# Reshaping a helical minibinder against a CBS-domain signal transduction protein

The starting design was a 78-residue, three-helix minibinder set against a largely helical surface of a CBS-domain signal transduction protein.

Target sequence: MRIKDIMTKRPVTVKPDDTFGKAVRLMTGRNISGCPVVKDGKLIGIVTQTDAVRAIDIYGKINRSDISSLLISILKSKGSDPARLRKLFKARVSDIMNRKVISVDVERDVYEAARLMNKHGIDRLPVVKSSQLVGIVTKKDILRLLEKVNN

Starting binder: GLADLVKDLDDAADDAKEAVKKGEGIDEARNAYMDAMEDIVDYLKDEVGASDDQLDMVYDALYVRLFLTMYEAKMENQ

The predicted pose of the binder on its target:
């Protein structure tokens, strides 16, 4: 059973010169754990939810802050945390992305994809053909397939 | 006023957290938060006269709040 038979063929991606904020908005709005970074069809990196949280963590209390206090801080004076967050959000994806991307060749079988996911503790893999991004395969895709085969 | 809009956003954040924990209604809760966030941004622009830079900072901060809320709720389910 080949990966190409179960993969999503048009995954959501970002370009290296897109803003980091765009990647965060895509991950939130589309409820996805990572955005492959693509230049001229070539997979060159990835931005994940976990990596984004790590990059944002310097603002530590934004989620836990009283909203009124946060708004006052922005409106009365330039708080360092909101200003740094805005700068981070305008940063280029290429400056933030993880360049060591775990991927799988489109002609491999689904068991190789499952093995890589387990080995690296990840739930989705970019699928490539000669470094070109051609899809994404998830643990859910594999589980769905295995349920069909066993039933 | 602004106080009511802030309460709406807080309520939407709580709803988004609960939706993620239950695994249902996530899209609806996210959209409600986005609507509440846009209402705050519009109010600050139209009634307070906040600058574009201030509006950008508000938007980014409130968006990060949603992102972290949903991410943390997801991690609590694991």
């Amino acid at each position: 059973m080949r990966i190409k038979d179960i993969m999503t063929k048009r995954p959501v991606t970002v370009k290296p010169d897109d803003t980091f904020g765009k990647a965060v908005r895509l991950m939130t709005g589309r409820n996805i754990s990572g955005c492959p970074v693509v230049k001229d069809g070539k997979l060159i990196g990835i931005v994940t939810q976990t990596d984004a949280v790590r990059a944002i963590d310097i603002y530590g209390k934004i989620n836990r802050s009283d909203i009124s206090s946060l708004l006052i801080s922005i409106l009365k004076s330039k708080g360092s945390d909101p200003a740094r967050l805005r700068k981070l959000f305008k940063a280029r994806v290429s400056d933030i992305m993880n360049r060591k991307v775990i991927s799988v060749d489109v002609e491999r079988d689904v068991y190789e994809a499952a093995r890589l996911m387990n080995k690296h503790g990840i739930d989705r893999l970019p699928v490539v053909k000669s470094s070109q991004l051609v899809g994404i395969v998830t643990k859910k895709d594999i589980l769905r397939l295995l349920e069909k085969v066993n039933n | 006023g602004l106080a009511d809009l802030v309460k709406d956003l807080d309520d939407a954040a709580d709803d988004a957290k609960e939706a993620v924990k239950k695994g249902e209604g996530i899209d609806e809760a996210r959209n409600a938060y986005m609507d509440a966030m846009e209402d705050i941004v519009d109010y600050l622009k139209d009634e307070v006269g906040a600058s574009d830079d201030q509006l950008d900072m508000v938007y980014d901060a409130l968006y990060v709040r949603l992102f972290l809320t949903m991410y943390e709720a997801k991690m609590e389910n694991q």

The binder's third helix made most of the interface, running from the target's Ile74, Leu75 and Arg86 past Ile56 and Phe89 to Gln49 and Val53. Its first helix leaned against target Ile67, and its second reached target Thr28 and Gly29.

All structures and binding effects here are computed estimates that only experiments could confirm. Each design was compared with the template, the best sequence up to that point, beginning with the starting binder.

## Design 1: Q54V

Binder Gln54, in the third helix, lay against target Ile74 and Leu75 and hydrogen-bonded to the Leu75 backbone. Swapping it for valine was predicted to be harmful. Valine only grazed those residues, and a nonpolar side chain may suit this spot poorly despite its greasy neighbours.

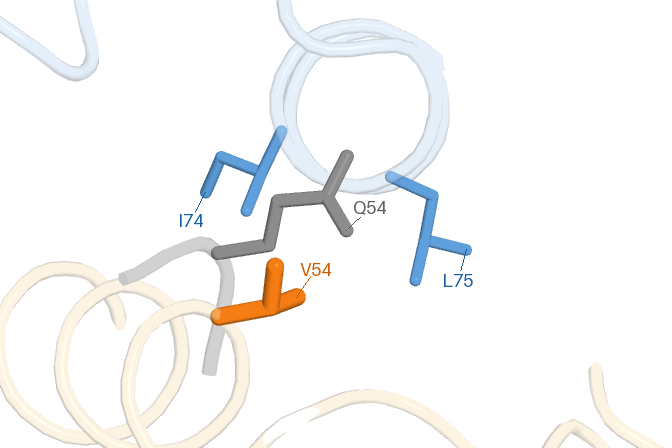
Q54V beside target Ile74 and Leu75, with the old side chain gray, the new one orange and target residues blue. Each close-up shows one of several predicted models, with close polar atoms joined by dashes; only those that persist from model to model count as bonds in the text.

## Design 2: R65Q

Binder Arg65, midway along the third helix, hydrogen-bonded to the backbone of target Ile62 and Ser65 and touched Ile67. Glutamine here was predicted to be helpful, and this design became the template. Gln65 gave up those bonds and settled against target Arg64. Removing a positive charge near that arginine probably eased repulsion.

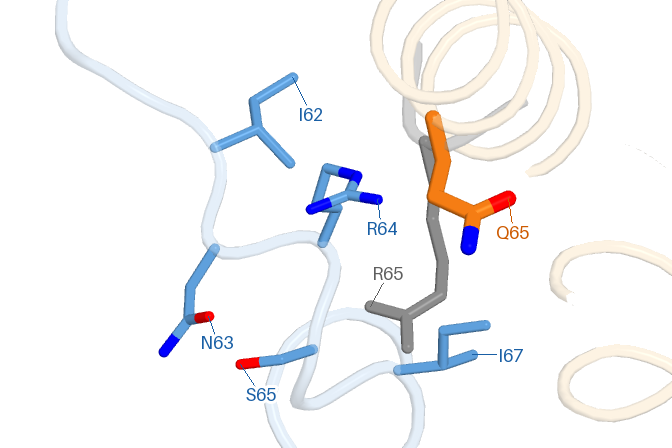
R65Q with target residues Ile62 through Ser65 and Ile67.

## Design 3: F67R

Binder Phe67 sat among target Val24, Thr28, Gln49, Ala52, Val53 and Ile56. The swap to arginine was predicted to be very harmful. Arg67 engaged only target Gln49, and binder Lys74 lost its hydrogen bond to that residue. A charged chain was probably a poor substitute for a ring in this largely hydrophobic pocket.

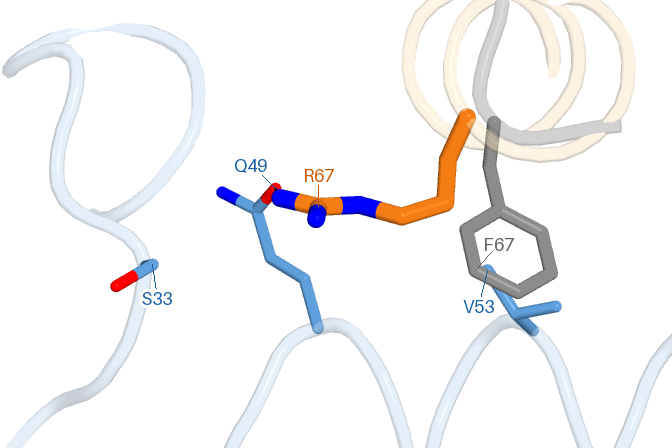
F67R with target Ser33, Gln49 and Val53, the old binder superposed on the new pose.

## Design 4: Q54L

In the template, binder Gln54 still touched target Leu75 and bonded to its backbone. The prediction for leucine was harmful. Leu54 did reach target Ile74 and Leu75, but binder Val58 lost Ile74. As with valine, hydrophobic character seemed a poor trade for polarity here.

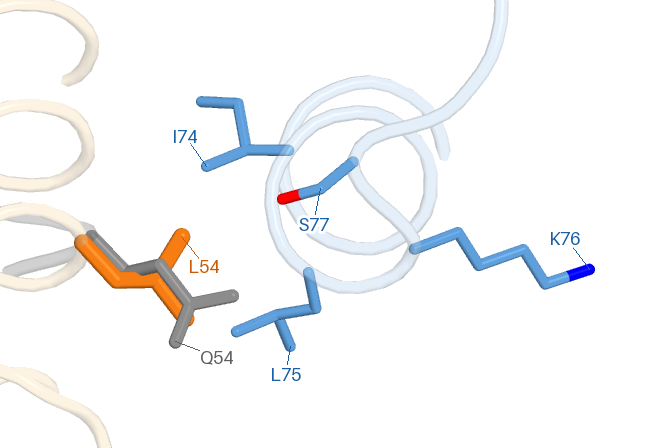
Q54L beside target Ile74, Leu75, Lys76 and Ser77.

## Design 5: L44T and F67Y

Binder Leu44, in the second helix, brushed target Leu75, while binder Phe67 filled its pocket. Together, the swaps to threonine and tyrosine were predicted to be very harmful. Thr44 rested against target Leu75, but Tyr67 kept only Gln49 and Ala52. The loosened pocket was the likelier cause, although this design could not separate the two swaps.

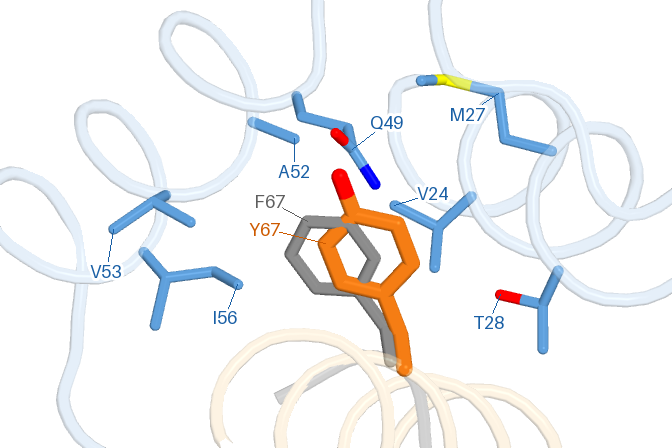
F67Y among target Val24, Met27, Thr28, Gln49, Ala52, Val53 and Ile56.

## Design 6: Y71I

Binder Tyr71, one turn beyond Phe67, covered target Gln49 and Val53. Isoleucine in its place was predicted to be harmful. It retained Gln49 but lost Val53, and binder Lys74 no longer bonded to Gln49. The shorter, branched side chain apparently could not span what the ring had covered.

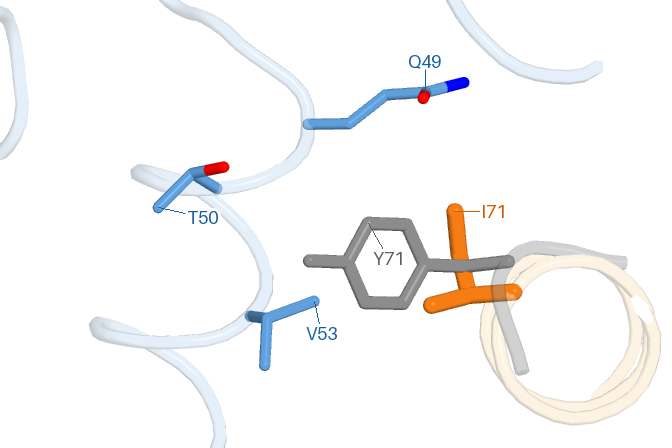
Y71I near target Gln49, Thr50 and Val53.

## Design 7: Q65D and L66N

Binder Gln65 rested against target Arg64, and binder Leu66 against target Thr28. Changing them to aspartate and asparagine proved harmful in the prediction. Asp65 formed a salt bridge and a backbone hydrogen bond with Arg64, and Asn66 kept Thr28, while binder Ala61 lost target Leu70. Both new residues favor helices less than their predecessors, which may have outweighed the charge pair, but neither was tried alone.

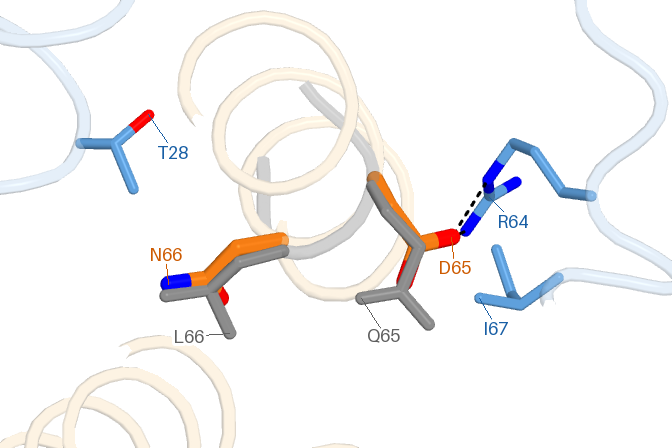
Q65D and L66N with target Thr28, Arg64 and Ile67.

## Design 8: F67Y

This swap added just a hydroxyl to binder Phe67, the ring seated between target Val24, Val53 and Ile56. It was predicted to be very harmful. Tyr67 lost all three, lying instead against target Met27, Thr28, Gln49 and Ala52. The pocket seemingly had no place for a polar tip, and this swap alone was enough to account for the loss in design 5.

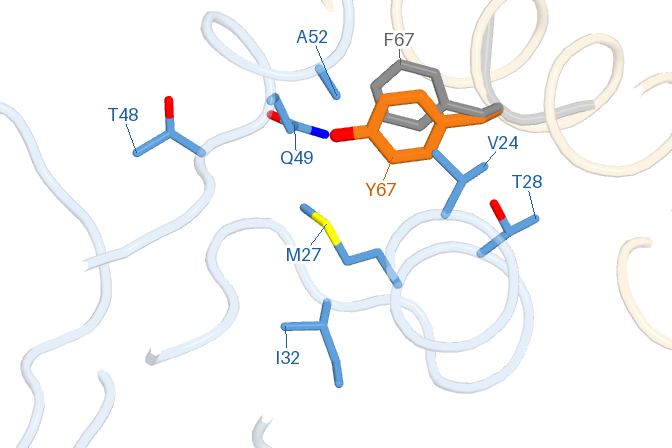
F67Y among target Val24, Met27, Thr28, Ile32, Thr48, Gln49 and Ala52.

## Design 9: Q54D

Here binder Gln54, with its hydrogen bond to the target's Leu75 backbone, became aspartate. The swap was predicted to be harmless, though no gain, so the template stood. Asp54 touched target Ile74 without that bond, and binder Asp10 picked up a salt bridge to target Arg64. Set beside valine and leucine, this suggested that polarity mattered more than the particular bond.

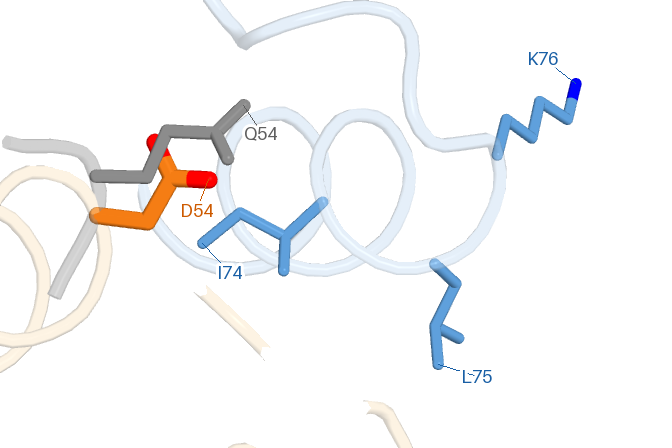
Q54D beside target Ile74, Leu75 and Lys76.

## Design 10: D60S

Binder Asp60, in the third helix, formed a salt bridge with target Arg25 and touched Phe89. Serine there was predicted to be very harmful. It kept Phe89 but not the bridge, and binder Asp56 lost its backbone hydrogen bond to Arg25. Depriving that arginine of its acidic partner was the probable cost.

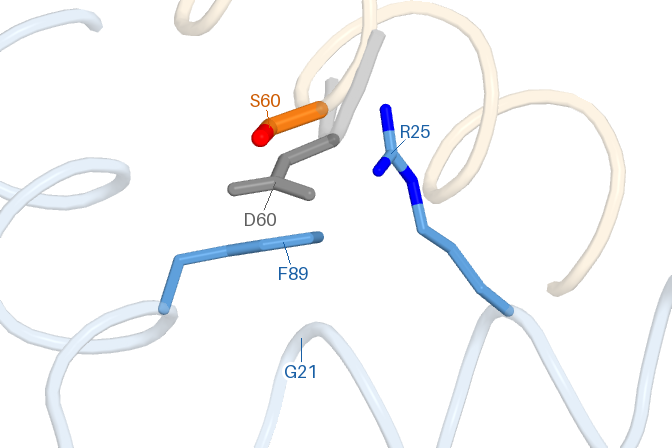
D60S with target Gly21, Arg25 and Phe89.

## Design 11: D10V and Q65W

Binder Asp10, in the first helix, only skimmed target Ile67, and binder Gln65 met target Arg64. Valine and tryptophan together were predicted to be harmless but no better, and were not kept. Val10 remained marginal, while Trp65 contacted both Arg64 and Ile67. Binder Val6 and Leu9 lost Ile67, so one contact may simply have replaced others.

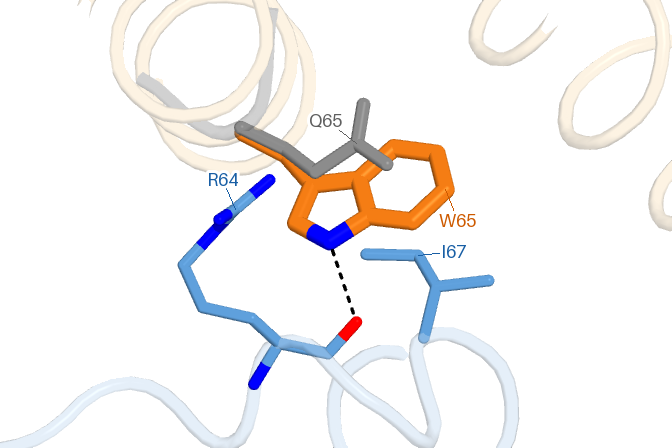
Q65W beside target Arg64 and Ile67.

## Design 12: D60E

Binder Asp60, the partner of target Arg25 and neighbour of Phe89, was lengthened to glutamate. The prediction was harmless, with no clear advantage, and the template stayed. Glu60 preserved both the salt bridge and the Phe89 contact. Compared with serine, this argued that negative charge counted for more than exact length.

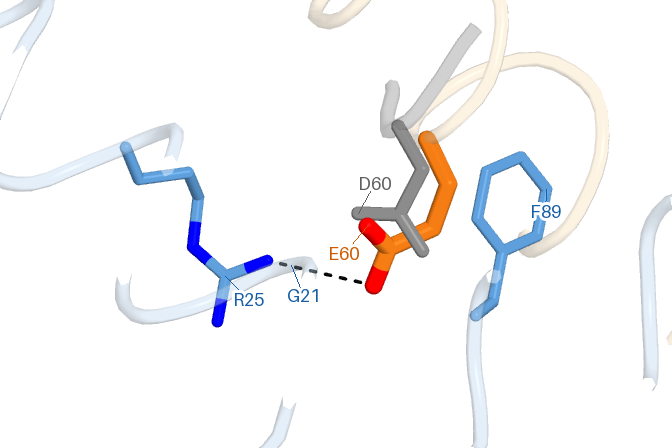
D60E with target Gly21, Arg25 and Phe89.

## Design 13: L9F

Binder Leu9, in the first helix, leaned on target Ile67. Enlarging it to phenylalanine was predicted to be harmful. The ring still met Ile67, but farther away binder Asp56 lost its bond to target Arg25 and binder Met57 lost target Arg86. The added bulk may have nudged the helices; the local contacts offered no explanation.

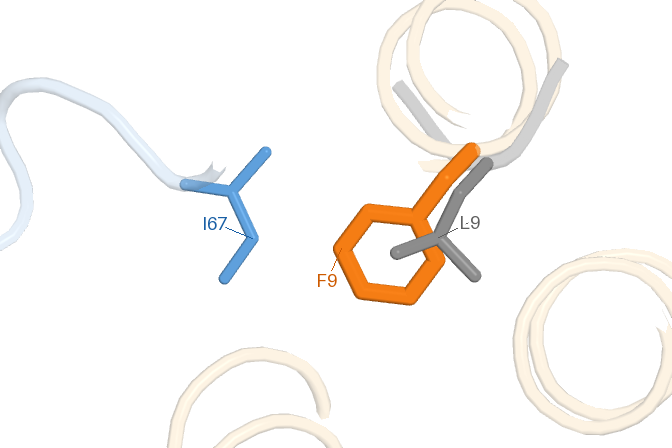
L9F beside target Ile67.

## Design 14: D10F and V64T

Binder Asp10 scarcely reached target Ile67, while binder Val64 nestled against target Val24, Ile56 and Ile62. Swapping them for phenylalanine and threonine was predicted to be helpful, and both entered the template.

Phe10 lay against target Arg64 and Ile67 and made a backbone hydrogen bond to Arg64, which also gained a salt bridge from binder Asp14. Thr64 kept target Ile56 and Ile62. Binder Leu2 and Ile40 gained target Leu75 and Leu71, respectively, while binder Val6 and Leu9 released Ile67. The first helix may have found a better seat, but neither swap could be credited alone.

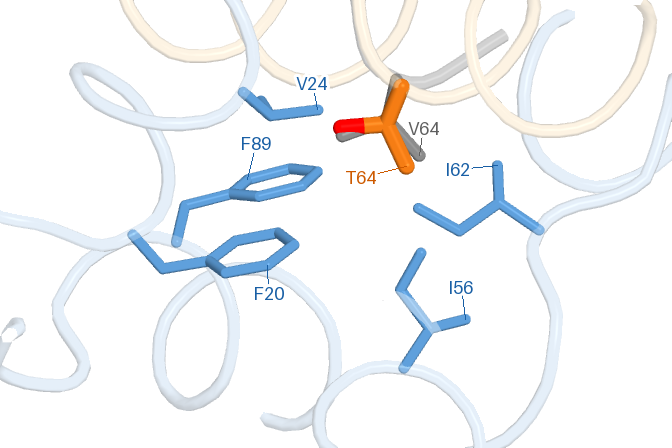
V64T among target Phe20, Val24, Ile56, Ile62 and Phe89.

## Design 15: D42S

Binder Asp42, in the second helix, had no lasting contact with the target. Serine was predicted to be harmless, without benefit, and was not adopted. It too stayed clear of the target, which probably explained the indifference.

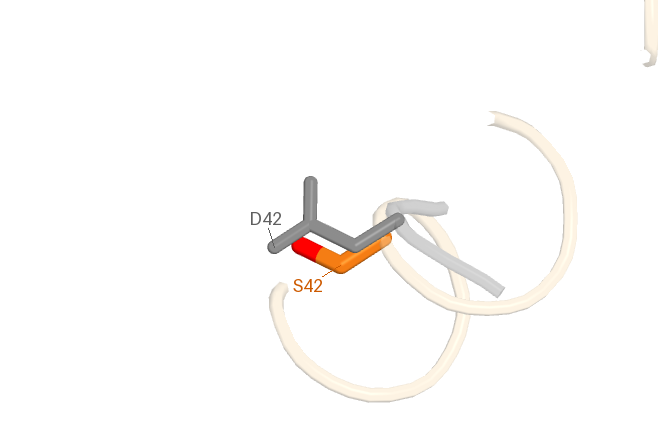
D42S, with no target residue close enough to draw.

## Design 16: I26V and D42S

Neither Ile26 nor Asp42, both in the binder's second helix, touched the target consistently. Pairing valine with serine was predicted to be harmless, and the template was unchanged. Both new residues remained off the interface, where modest trimming apparently mattered little.

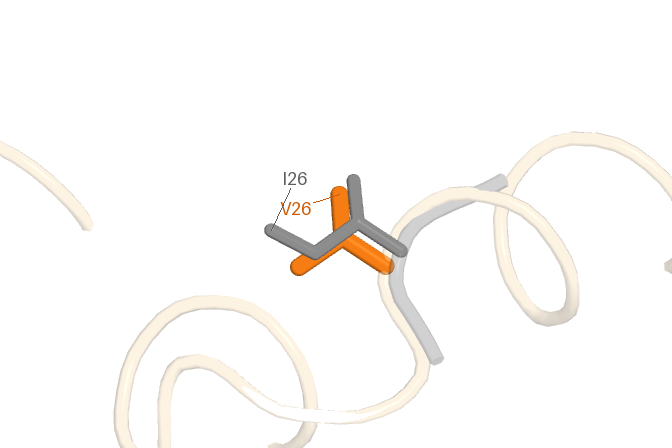
I26V, with no target residue close enough to draw.

## What this target wants from a binder

The best was design 14, carrying R65Q, D10F and V64T. It was predicted to be far better than the start, with a confidently modelled interface.

Final binder: GLADLVKDLFDAADDAKEAVKKGEGIDEARNAYMDAMEDIVDYLKDEVGASDDQLDMVYDALYTQLFLTMYEAKMENQ

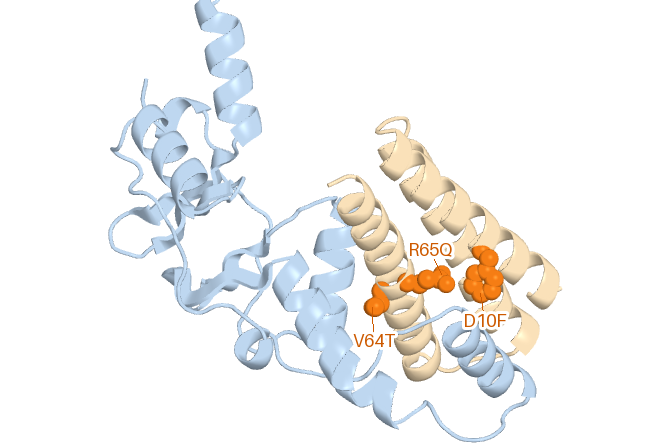
The final complex, with the target pale blue, the binder pale orange and side chains that differ from the start as orange spheres.

The predictions favored two anchors on the binder's third helix: phenylalanine at 67, in the pocket lined by target Val24, Ala52, Val53 and Ile56, and either acid at 60, opposite target Arg25. They also preferred tyrosine to isoleucine at binder position 71, over target Gln49 and Val53, and a polar residue at binder position 54.

Near target Arg64 and Ile67, they favored a binder with glutamine rather than arginine at 65, leucine rather than phenylalanine at 9, and Phe10 in combination with Thr64. The largest predicted penalties came from putting a hydroxyl or charge at binder position 67 or removing the acid at 60. Aliphatic residues at 54 and the Asp65–Asn66 pair were also disfavored, a reminder that an extra contact or salt bridge did not guarantee a better prediction.